Client: A tryptophan on a helix marks this site on my target, the Pcc1-like subunit of the KEOPS complex from Euryarchaeota.

The target is: MIKMDRKIKLKIYTPNKDIVYKALKMEIDSAPYKKTSTIFENNEDFLYLQISSKDLSALRGTFNSYMNWLKVIMENLDE

My starting nanobody is: QVQLVESGGGLVQAGGSLRLSCAASGFTSDKYQEWWYRQAPGKEREWVAAITSDDGRTWYADSVKGRFTISRDNAKNTVYLQMNSLKPEDTAVYYCNVIGADPYGGPASYWGQGTQVTVSA

The two are predicted to dock like this:
Amino acid sequence: MIKMDRKIKLKIYTPNKDIVYKALKMEIDSAPYKKTSTIFENNEDFLYLQISSKDLSALRGTFNSYMNWLKVIMENLDE
Amino acid sequence: QVQLVESGGGLVQAGGSLRLSCAASGFTSDKYQEWWYRQAPGKEREWVAAITSDDGRTWYADSVKGRFTISRDNAKNTVYLQMNSLKPEDTAVYYCNVIGADPYGGPASYWGQGTQVTVSA
């Protein structure tokens, strides 16, 4: 039985868009999440983050990891 | 306990060069991001450059690209910021910052005390 991918899609609005993108991108590119797929784009008005997985626990774990990184990055920038 | 010690700041004339150092101790993770930020009087803190510990990727703010170079000496666990062609607008306190995993719950941020760079006209 083929499970459908579950997705979390986020638009992130920040006055520090370029630096937040670069900092989180460094973590995304180096993270060894084998059960999830990530799209991360620096659009004109916002950062777009999409996480996909057939495994709900992996989806939640990857989302939580990225949110923890985002929190630290934004705190460094006084957001 | 993680400690970051900046050094190499000082007074220099425009067009001159300085090399800042950030020596890290007590950090046990082999994967982290190392950042330089600066803050001028009356202005908000801004990032300057970054380097990753794993593969040495680097990024620079547009205002310093081509003039500043970030590098890392893995043997000394020290990151350098080579600042060339300095301008009066580069005057600021420069801070070293590390983001990396801590043993208890995920990424944490660590800051040094800052080092003053003053560029006279």
């Amino acid at each position: 039985m083929i499970k459908m991918d579950r997705k979390i899609k986020l638009k992130i609005y920040t006055p520090n868009k370029d630096i937040v993108y670069k900092a989180l991108k460094m973590e995304i590119d180096s993270a060894p999440y084998k059960k999830t797929s990530t799209i991360f784009e620096n659009n004109e008005d916002f950062l777009y983050l999409q996480i996909s997985s057939k495994d709900l626990s992996a989806l939640r774990g990857t989302f939580n990891s990225y949110m923890n990184w985002l929190k630290v990055i934004m705190e460094n920038l006084d957001e | 306990q993680v400690q970051l010690v900046e050094s190499g700041g000082g007074l220099v004339q425009a067009g001159g060069s300085l090399r800042l150092s950030c020596a890290a101790s007590g950090f046990t993770s082999d994967k982290y991001q190392e950042w330089w930020y600066r803050q001028a009087p009356g202005k908000e803190r801004e990032w300057v450059a970054a380097i990753t510990s794993d593969d040495g990727r680097t990024w620079y703010a547009d205002s310093v690209k081509g003039r500043f170079t970030i590098s890392r000496d893995n043997a000394k666990n020290t990151v350098y910021l080579q600042m060339n062609s300095l301008k009066p607008e580069d005057t600021a306190v420069y801070y070293c910052n590390v983001i990396g995993a801590d043993p208890y719950g995920g990424p944490a941020s660590y800051w040094g005390q800052g080092t003053q760079v003053t560029v006279s006209a």

Consultant: Every structure and change in binding here is a prediction, not a measurement. Numbering runs sequentially along each chain, without an antibody scheme. Each variant modifies the incumbent, the best binder so far.

Client: Does combining Ile99Asp, Pro107Gly and Ala108Pro give better affinity?

Consultant: No, far poorer predicted affinity. In the starting CDR3 loop, Ile99 and Pro107 lie against target Trp69 and Val72, while Ala108 grazes Val72. The variant has no reliable pose, plausibly because it strips nonpolar cover from that patch.

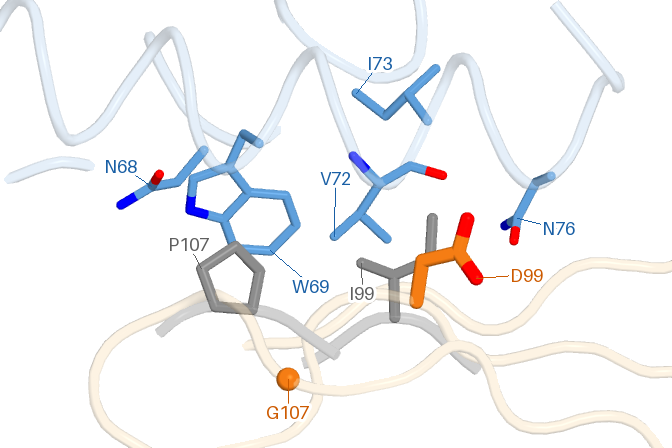
Pro107Gly and Ile99Asp on the earlier pose, with old side chains gray, new ones orange, and target residues including Trp69 and Val72 blue. Only one of the repeated predictions is pictured each time, with dashes for its possible hydrogen bonds; some don't hold up in repeat predictions, and the text doesn't count them.

Client: Summarise the consequence of Trp35Gly, Asn97Glu, Ile99Ser and Pro107Asn.

Consultant: Greatly reduced binding is predicted, with no convincing placement. Trp35 ordinarily covers target Ile19 and Ala23, Asn97 hydrogen-bonds to target Asn76, and Ile99 and Pro107 cover target Trp69. Smaller or more polar replacements probably leave these surfaces poorly matched.

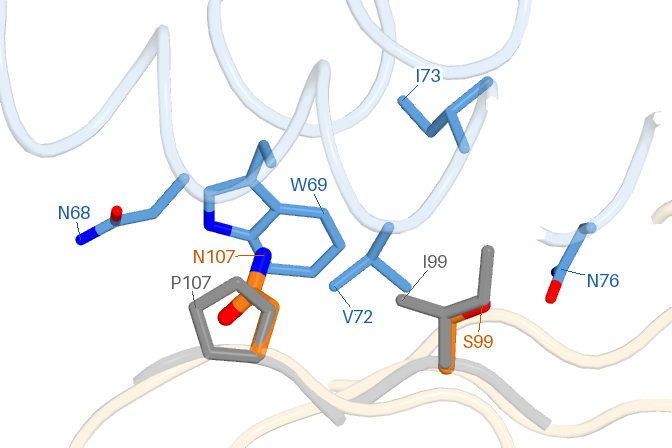
Pro107Asn and Ile99Ser on the earlier pose, near target Trp69 and Val72.

Client: Characterise the outcome of Ala50Glu, Asp54Glu and Ser109Lys.

Consultant: Severely impaired binding is expected, and the pose is uncertain. Ala50 and Asp54 originally skim target Met26 and Ser30, while Ser109 hydrogen-bonds to target Asn76. Longer charged side chains may not fit.

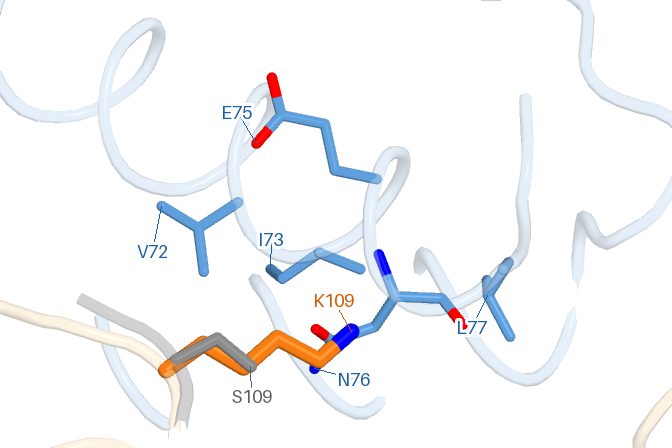
Ser109Lys on the earlier pose, near target Glu75 and Asn76.

Client: Would ordering Gln33Leu give me a better binder?

Consultant: Yes, a better one by prediction, and it becomes the incumbent. In CDR1, Gln33 hydrogen-bonds to the backbone of target Ala23; leucine cannot, and only brushes Ala23 and Ile19. The binder shifts, losing Lys31's salt bridge to target Glu27 but settling Trp35 against target Asn76 and Leu77. That repacking may explain the gain.

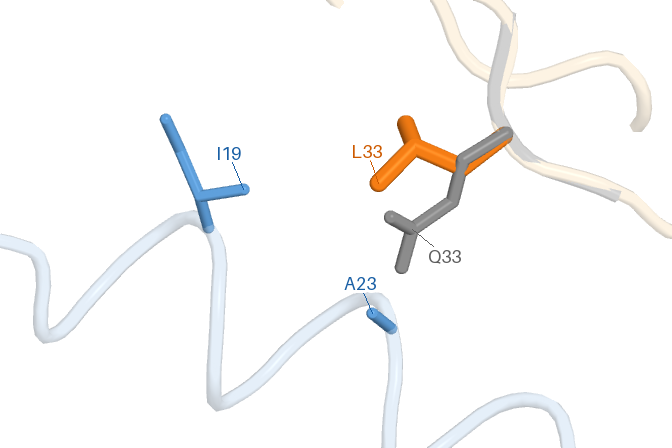
Gln33Leu near target Ile19 and Ala23, with the old binder overlaid on the new pose.

Client: Does the variant with Asp54Leu, Arg57Tyr, Ile99Gln and Pro107Phe hold on more tightly?

Consultant: Seemingly not; its modelled grip loosens sharply, leaving no dependable pose. CDR2 gives up the charges that pair Asp54 with target Lys22 and Arg57 with target Asp18. Both CDR3 substitutions alter residues against target Val72, so blame cannot be assigned.

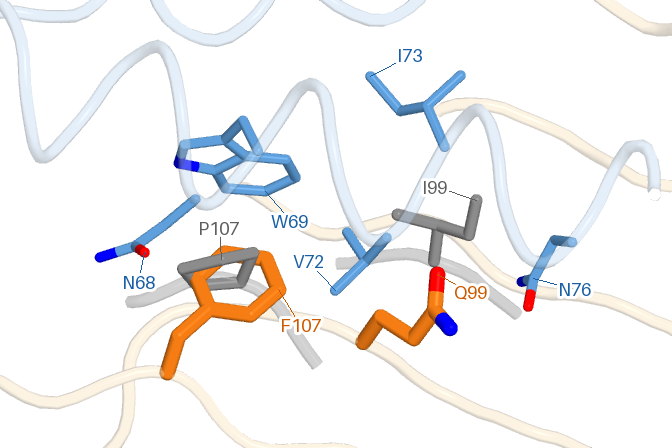
Ile99Gln and Pro107Phe near target Trp69, Val72 and Ile73.

Client: Do Lys31Ile, Leu33Gln and Pro107Phe give better affinity than the incumbent's?

Consultant: No, poorer computed affinity. Position 31 loses its light touch on target Met26. Gln33 hydrogen-bonds to target Ala23 and Glu27, and Phe107 keeps proline's partners. However, the pose moves, taking Trp35 and Trp47 off target Leu77, which may outweigh the new bonds.

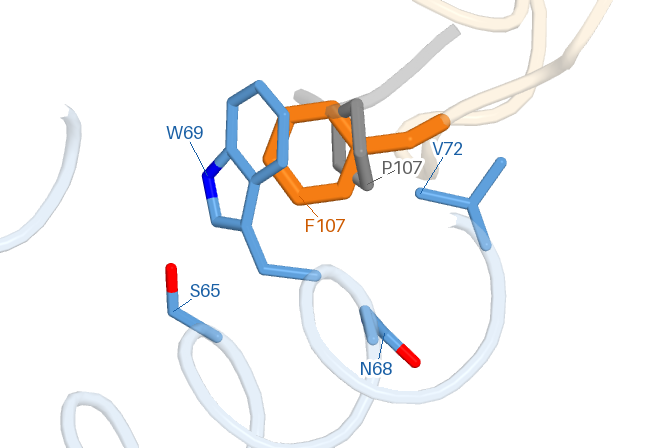
Pro107Phe near target Asn68, Trp69 and Val72.

Client: Summarise what Gly100Arg does to binding.

Consultant: Reduced binding is predicted. Like glycine, arginine merely grazes target Trp69, while neighbouring binder Ile99 loses target Ile73. The added bulk may disturb CDR3 without earning a contact.

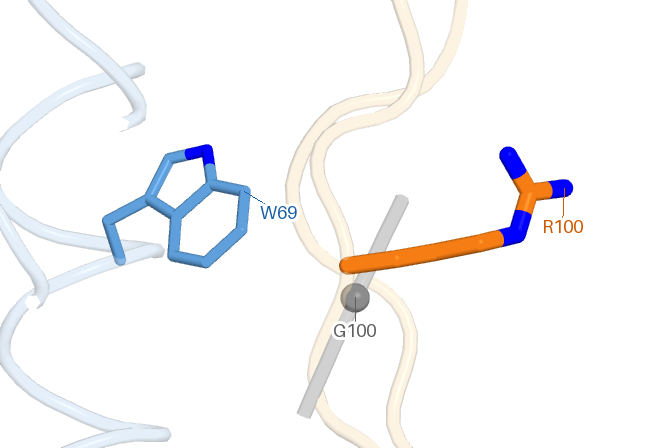
Gly100Arg near target Trp69.

Client: Characterise the outcome of Ile99Ala.

Consultant: Impaired binding, as modelled. Isoleucine rests against target Val72, Ile73 and Asn76, whereas alanine scarcely reaches that helix. Binder Ala101 also leaves target Trp69, and Ser109 loses its bond to target Asn76. Isoleucine's nonpolar bulk apparently helps seat the whole loop.

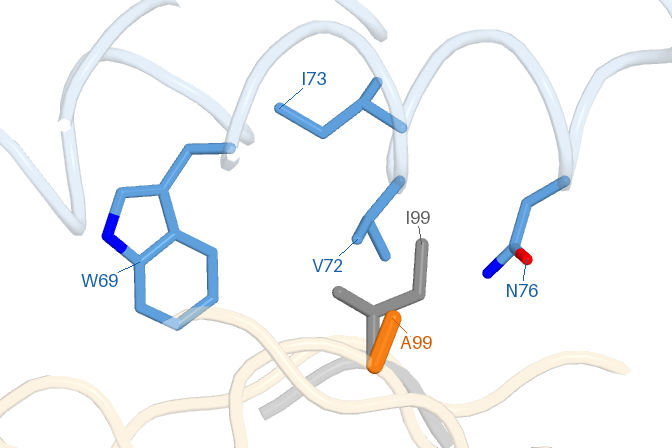
Ile99Ala near target Val72, Ile73 and Asn76.

Client: Would Lys31Gly, Ile99Arg and Pro107Asn make a better binder?

Consultant: No, a much worse one is expected, with no trustworthy pose. Lys31 only skims target Met26, but Ile99 and Pro107 cover the patch around target Val72, where charged or polar groups are probably costly to bury.

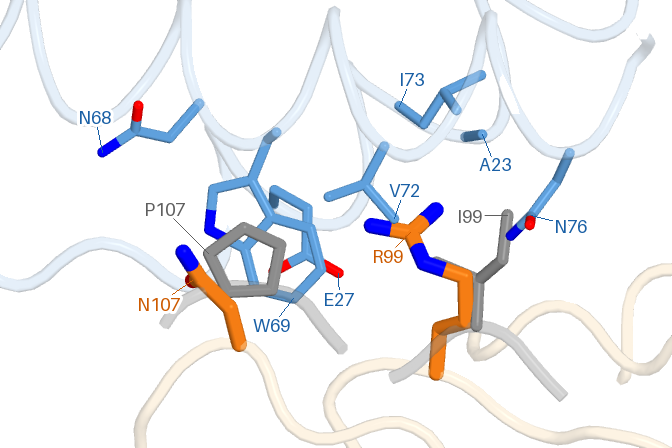
Ile99Arg and Pro107Asn near target Trp69 and Val72.

Client: Does the Gly106Leu variant hold on more tightly?

Consultant: Seemingly not; its predicted grip loosens. Either residue at this CDR3 position only brushes target Trp69, so the contacts don't explain the decline.

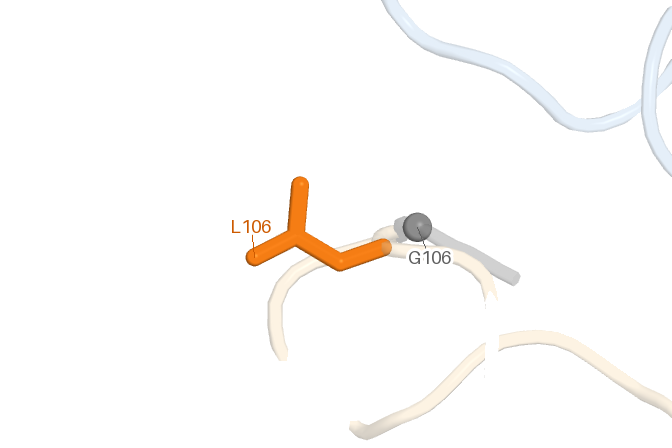
Gly106Leu, with the old binder overlaid on the new pose and no target residue near enough to draw.

Client: Do Leu33Phe, Asp54Asn, Asn97Pro and Gly105Phe give better affinity?

Consultant: No, far poorer computed affinity, without a credible pose. Asparagine lacks Asp54's charge for target Lys22, and proline cannot reproduce Asn97's hydrogen bond to target Asn76. The phenylalanines add bulk where contact with target Ile19, Ala23 and Trp69 is light. Any of these could contribute.

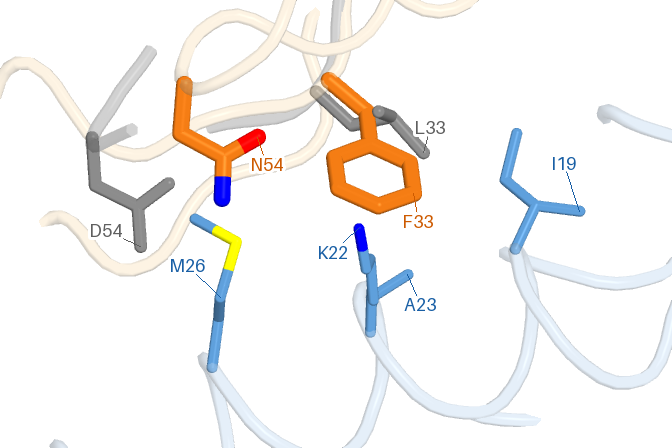
Leu33Phe and Asp54Asn near target Ile19, Lys22 and Ala23.

Client: Summarise the consequence of Asp54Ser, Asp55Phe and Arg57Ile.

Consultant: Reduced binding is expected. The incumbent's aspartates form salt bridges with target Lys22, as Arg57 does with target Asp18. No replacement keeps a lasting contact, and a regained bridge from Lys31 to target Glu27 apparently cannot compensate.

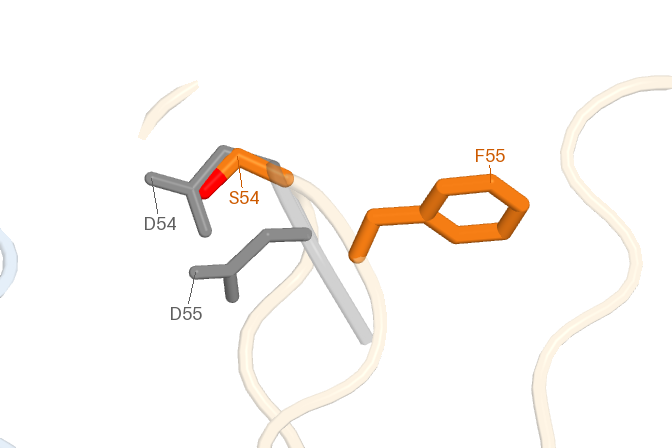
Asp55Phe and Asp54Ser, with the old binder overlaid on the new pose and no target residue near enough to draw.

Client: Characterise the outcome of Tyr32Arg, Gly106Phe and Pro107Phe.

Consultant: Improved binding is predicted, making this the incumbent. Arg32 grazes target Met26 as tyrosine does, and position 106 loses its faint contact. Phe107 keeps target Trp69 and Val72 while exchanging Asn68 for Glu27, and binder Trp59 gains a hydrogen bond to target Asp18. An aromatic ring plausibly suits Trp69, though its contribution isn't isolated.

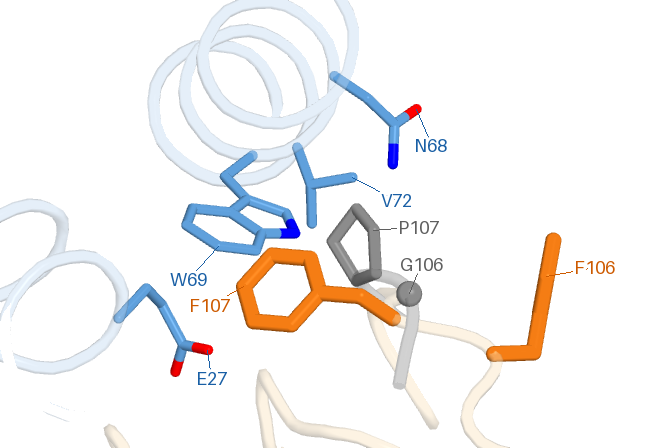
Pro107Phe and Gly106Phe with target Glu27, Trp69 and Val72.

Client: Would ordering Lys31Ile alone give me a better binder?

Consultant: No, a far worse one by prediction. Lysine skims target Met26, Glu27 and Ser30. Isoleucine settles against Met26, as does binder Asp54, while Ile99 loses target Ile73. These modest changes don't explain so large a drop.

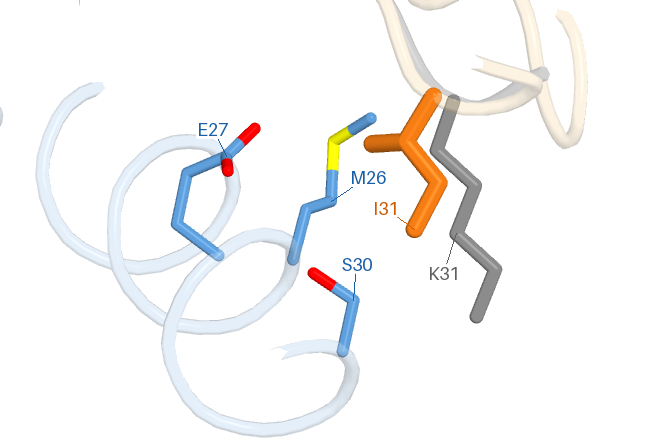
Lys31Ile near target Met26, Glu27 and Ser30.

Client: Does the variant with Arg32Ile, Asp54Lys, Arg57Gly and Phe107Met hold on more tightly?

Consultant: Seemingly not; its computed grip loosens greatly. Ile32 reaches target Trp69 and Lys54 meets target Met26, but the salt bridges from positions 54 and 57 disappear. Met107 keeps Trp69 without phenylalanine's reach to target Glu27 and Val72. Lost charge pairing and thinner packing may both matter.

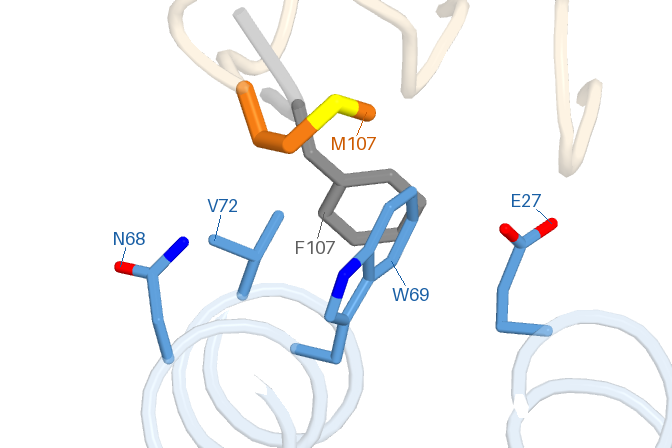
Phe107Met near target Glu27, Trp69 and Val72.

Client: Do Lys31Ile, Leu33Gln, Ala101Leu and Ala108Tyr give better affinity?

Consultant: Yes, better predicted affinity, and all pass into the incumbent. Position 33 trades packing against target Ile19 for a hydrogen bond to Ala23's backbone and contact with Trp69. The binder shifts, pairing Arg32 with target Glu27 and moving Trp35 from target Asn76 and Leu77 to Ala23 and Ile73. Ile31 and Leu101 make no lasting contact, and Tyr108, like alanine, grazes target Val72. Since Lys31Ile and Leu33Gln also occur in a losing variant, context probably matters.

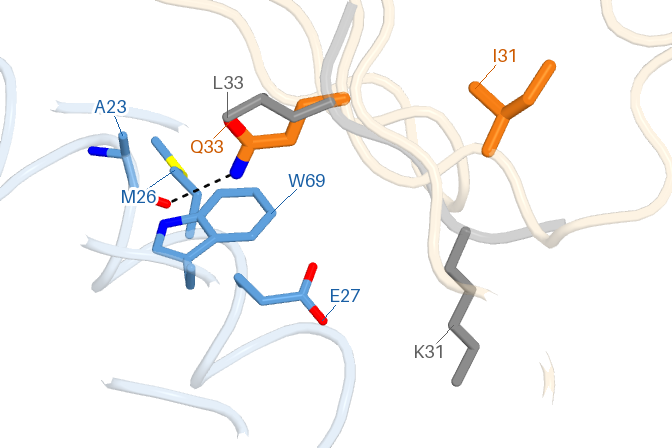
Leu33Gln and Lys31Ile with target Ala23, Glu27 and Trp69, the old binder overlaid on the new pose.

Client: Summarise the consequence of Gln33Leu, Ile99Glu, Phe106Asn and Phe107Pro.

Consultant: Sharply reduced binding is modelled, with no reliable placement. The variant removes Gln33's hydrogen-bonding amide and the rings near target Asn68. It also puts a charge where Ile99 meets target Trp69, Val72 and Ile73, a likely mismatch.

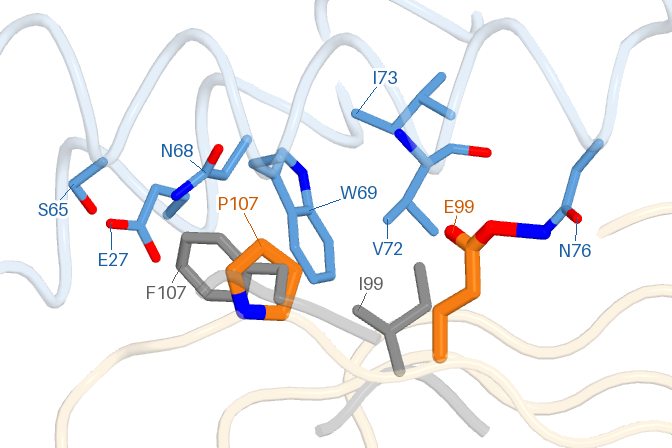
Phe107Pro and Ile99Glu near target Trp69, Val72 and Ile73.

Client: Characterise the outcome of Ser109Asn.

Consultant: Heavily impaired binding is predicted. Asparagine preserves the hydrogen bond to target Asn76 and adds contact with Val72. Yet Ile99 loses target Ile73, and Phe107, though gaining Val72, loses target Glu27 and its backbone bond to target Asn68. Even a little extra bulk may displace CDR3.

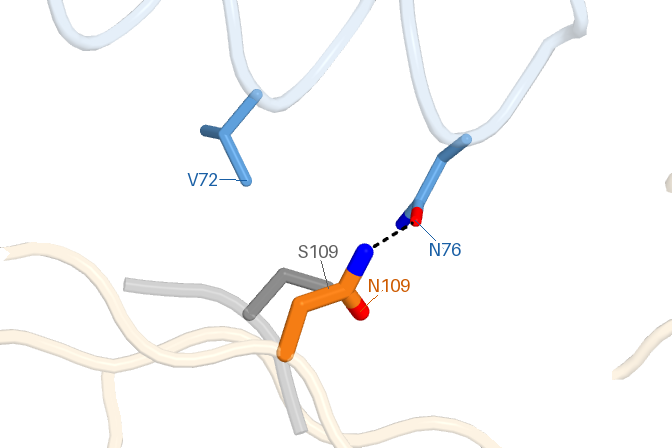
Ser109Asn near target Val72 and Asn76.

Client: Would Arg32Phe, Phe106Gly and Ser109Asp make a better binder?

Consultant: No, a much worse one is expected, its pose unresolved. Phenylalanine cannot replace Arg32's salt bridge to target Glu27, glycine may slacken the loop near target Asn68, and aspartate brings charge to Ser109's place beside target Asn76. Their effects can't be separated.

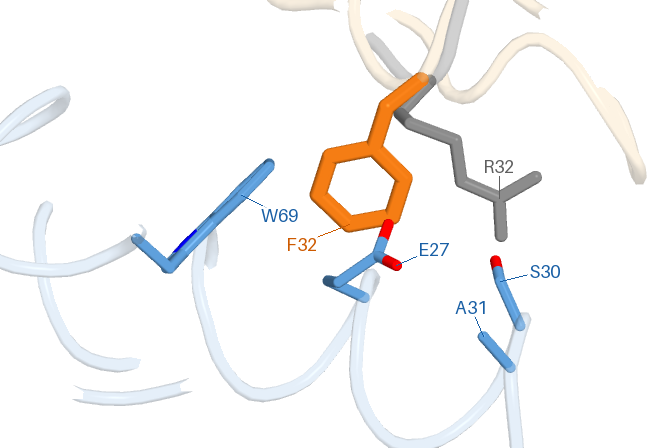
Arg32Phe on the earlier pose, near target Glu27 and Trp69.

Client: Which design comes out best overall?

Consultant: The incumbent, predicted to bind far better than the start. It carries Lys31Ile, Tyr32Arg, Ala101Leu, Gly106Phe, Pro107Phe and Ala108Tyr, with Gln33 restored.

Its sequence is: QVQLVESGGGLVQAGGSLRLSCAASGFTSDIRQEWWYRQAPGKEREWVAAITSDDGRTWYADSVKGRFTISRDNAKNTVYLQMNSLKPEDTAVYYCNVIGLDPYGFFYSYWGQGTQVTVSA

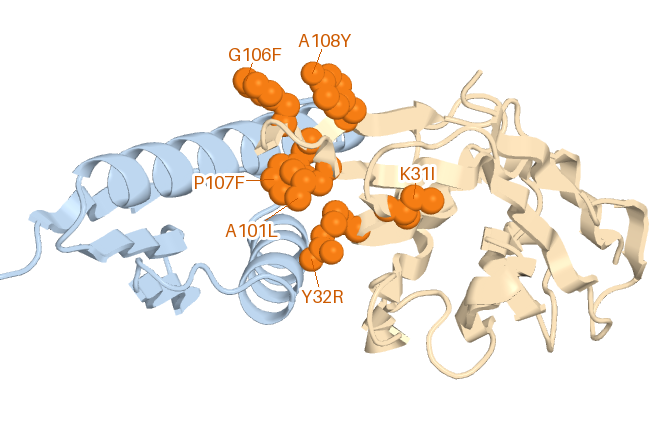
The final complex, with the target pale blue, the binder pale orange and side chains differing from the start as orange spheres.

Client: What does this target want from a binder?

Consultant: The predictions favor nonpolar cover over target Trp69, Val72 and Ile73. Binder Ile99 has the most direct support, and the best design adds aromatic Phe107 against Trp69. Binder Trp35, Trp47 and Trp59 cover the target helix from Ile19 to Met26, while framework Tyr37 and Trp111 meet target Asn76.

Around that core, they favor matched polar partners: Asn97 and a small Ser109 for target Asn76, Arg32 for target Glu27 and, in this pose, Gln33 for target Ala23's backbone. Asp54 and Arg57 both hydrogen-bond to target Ser30.

They disfavor shrinking position 99, enlarging 109 or putting arginine at 100, along with combinations that make 99 polar or strip CDR2's charges. Positions 31 and 33 are best judged alongside their neighbours, because the same substitution can accompany either a gain or a loss.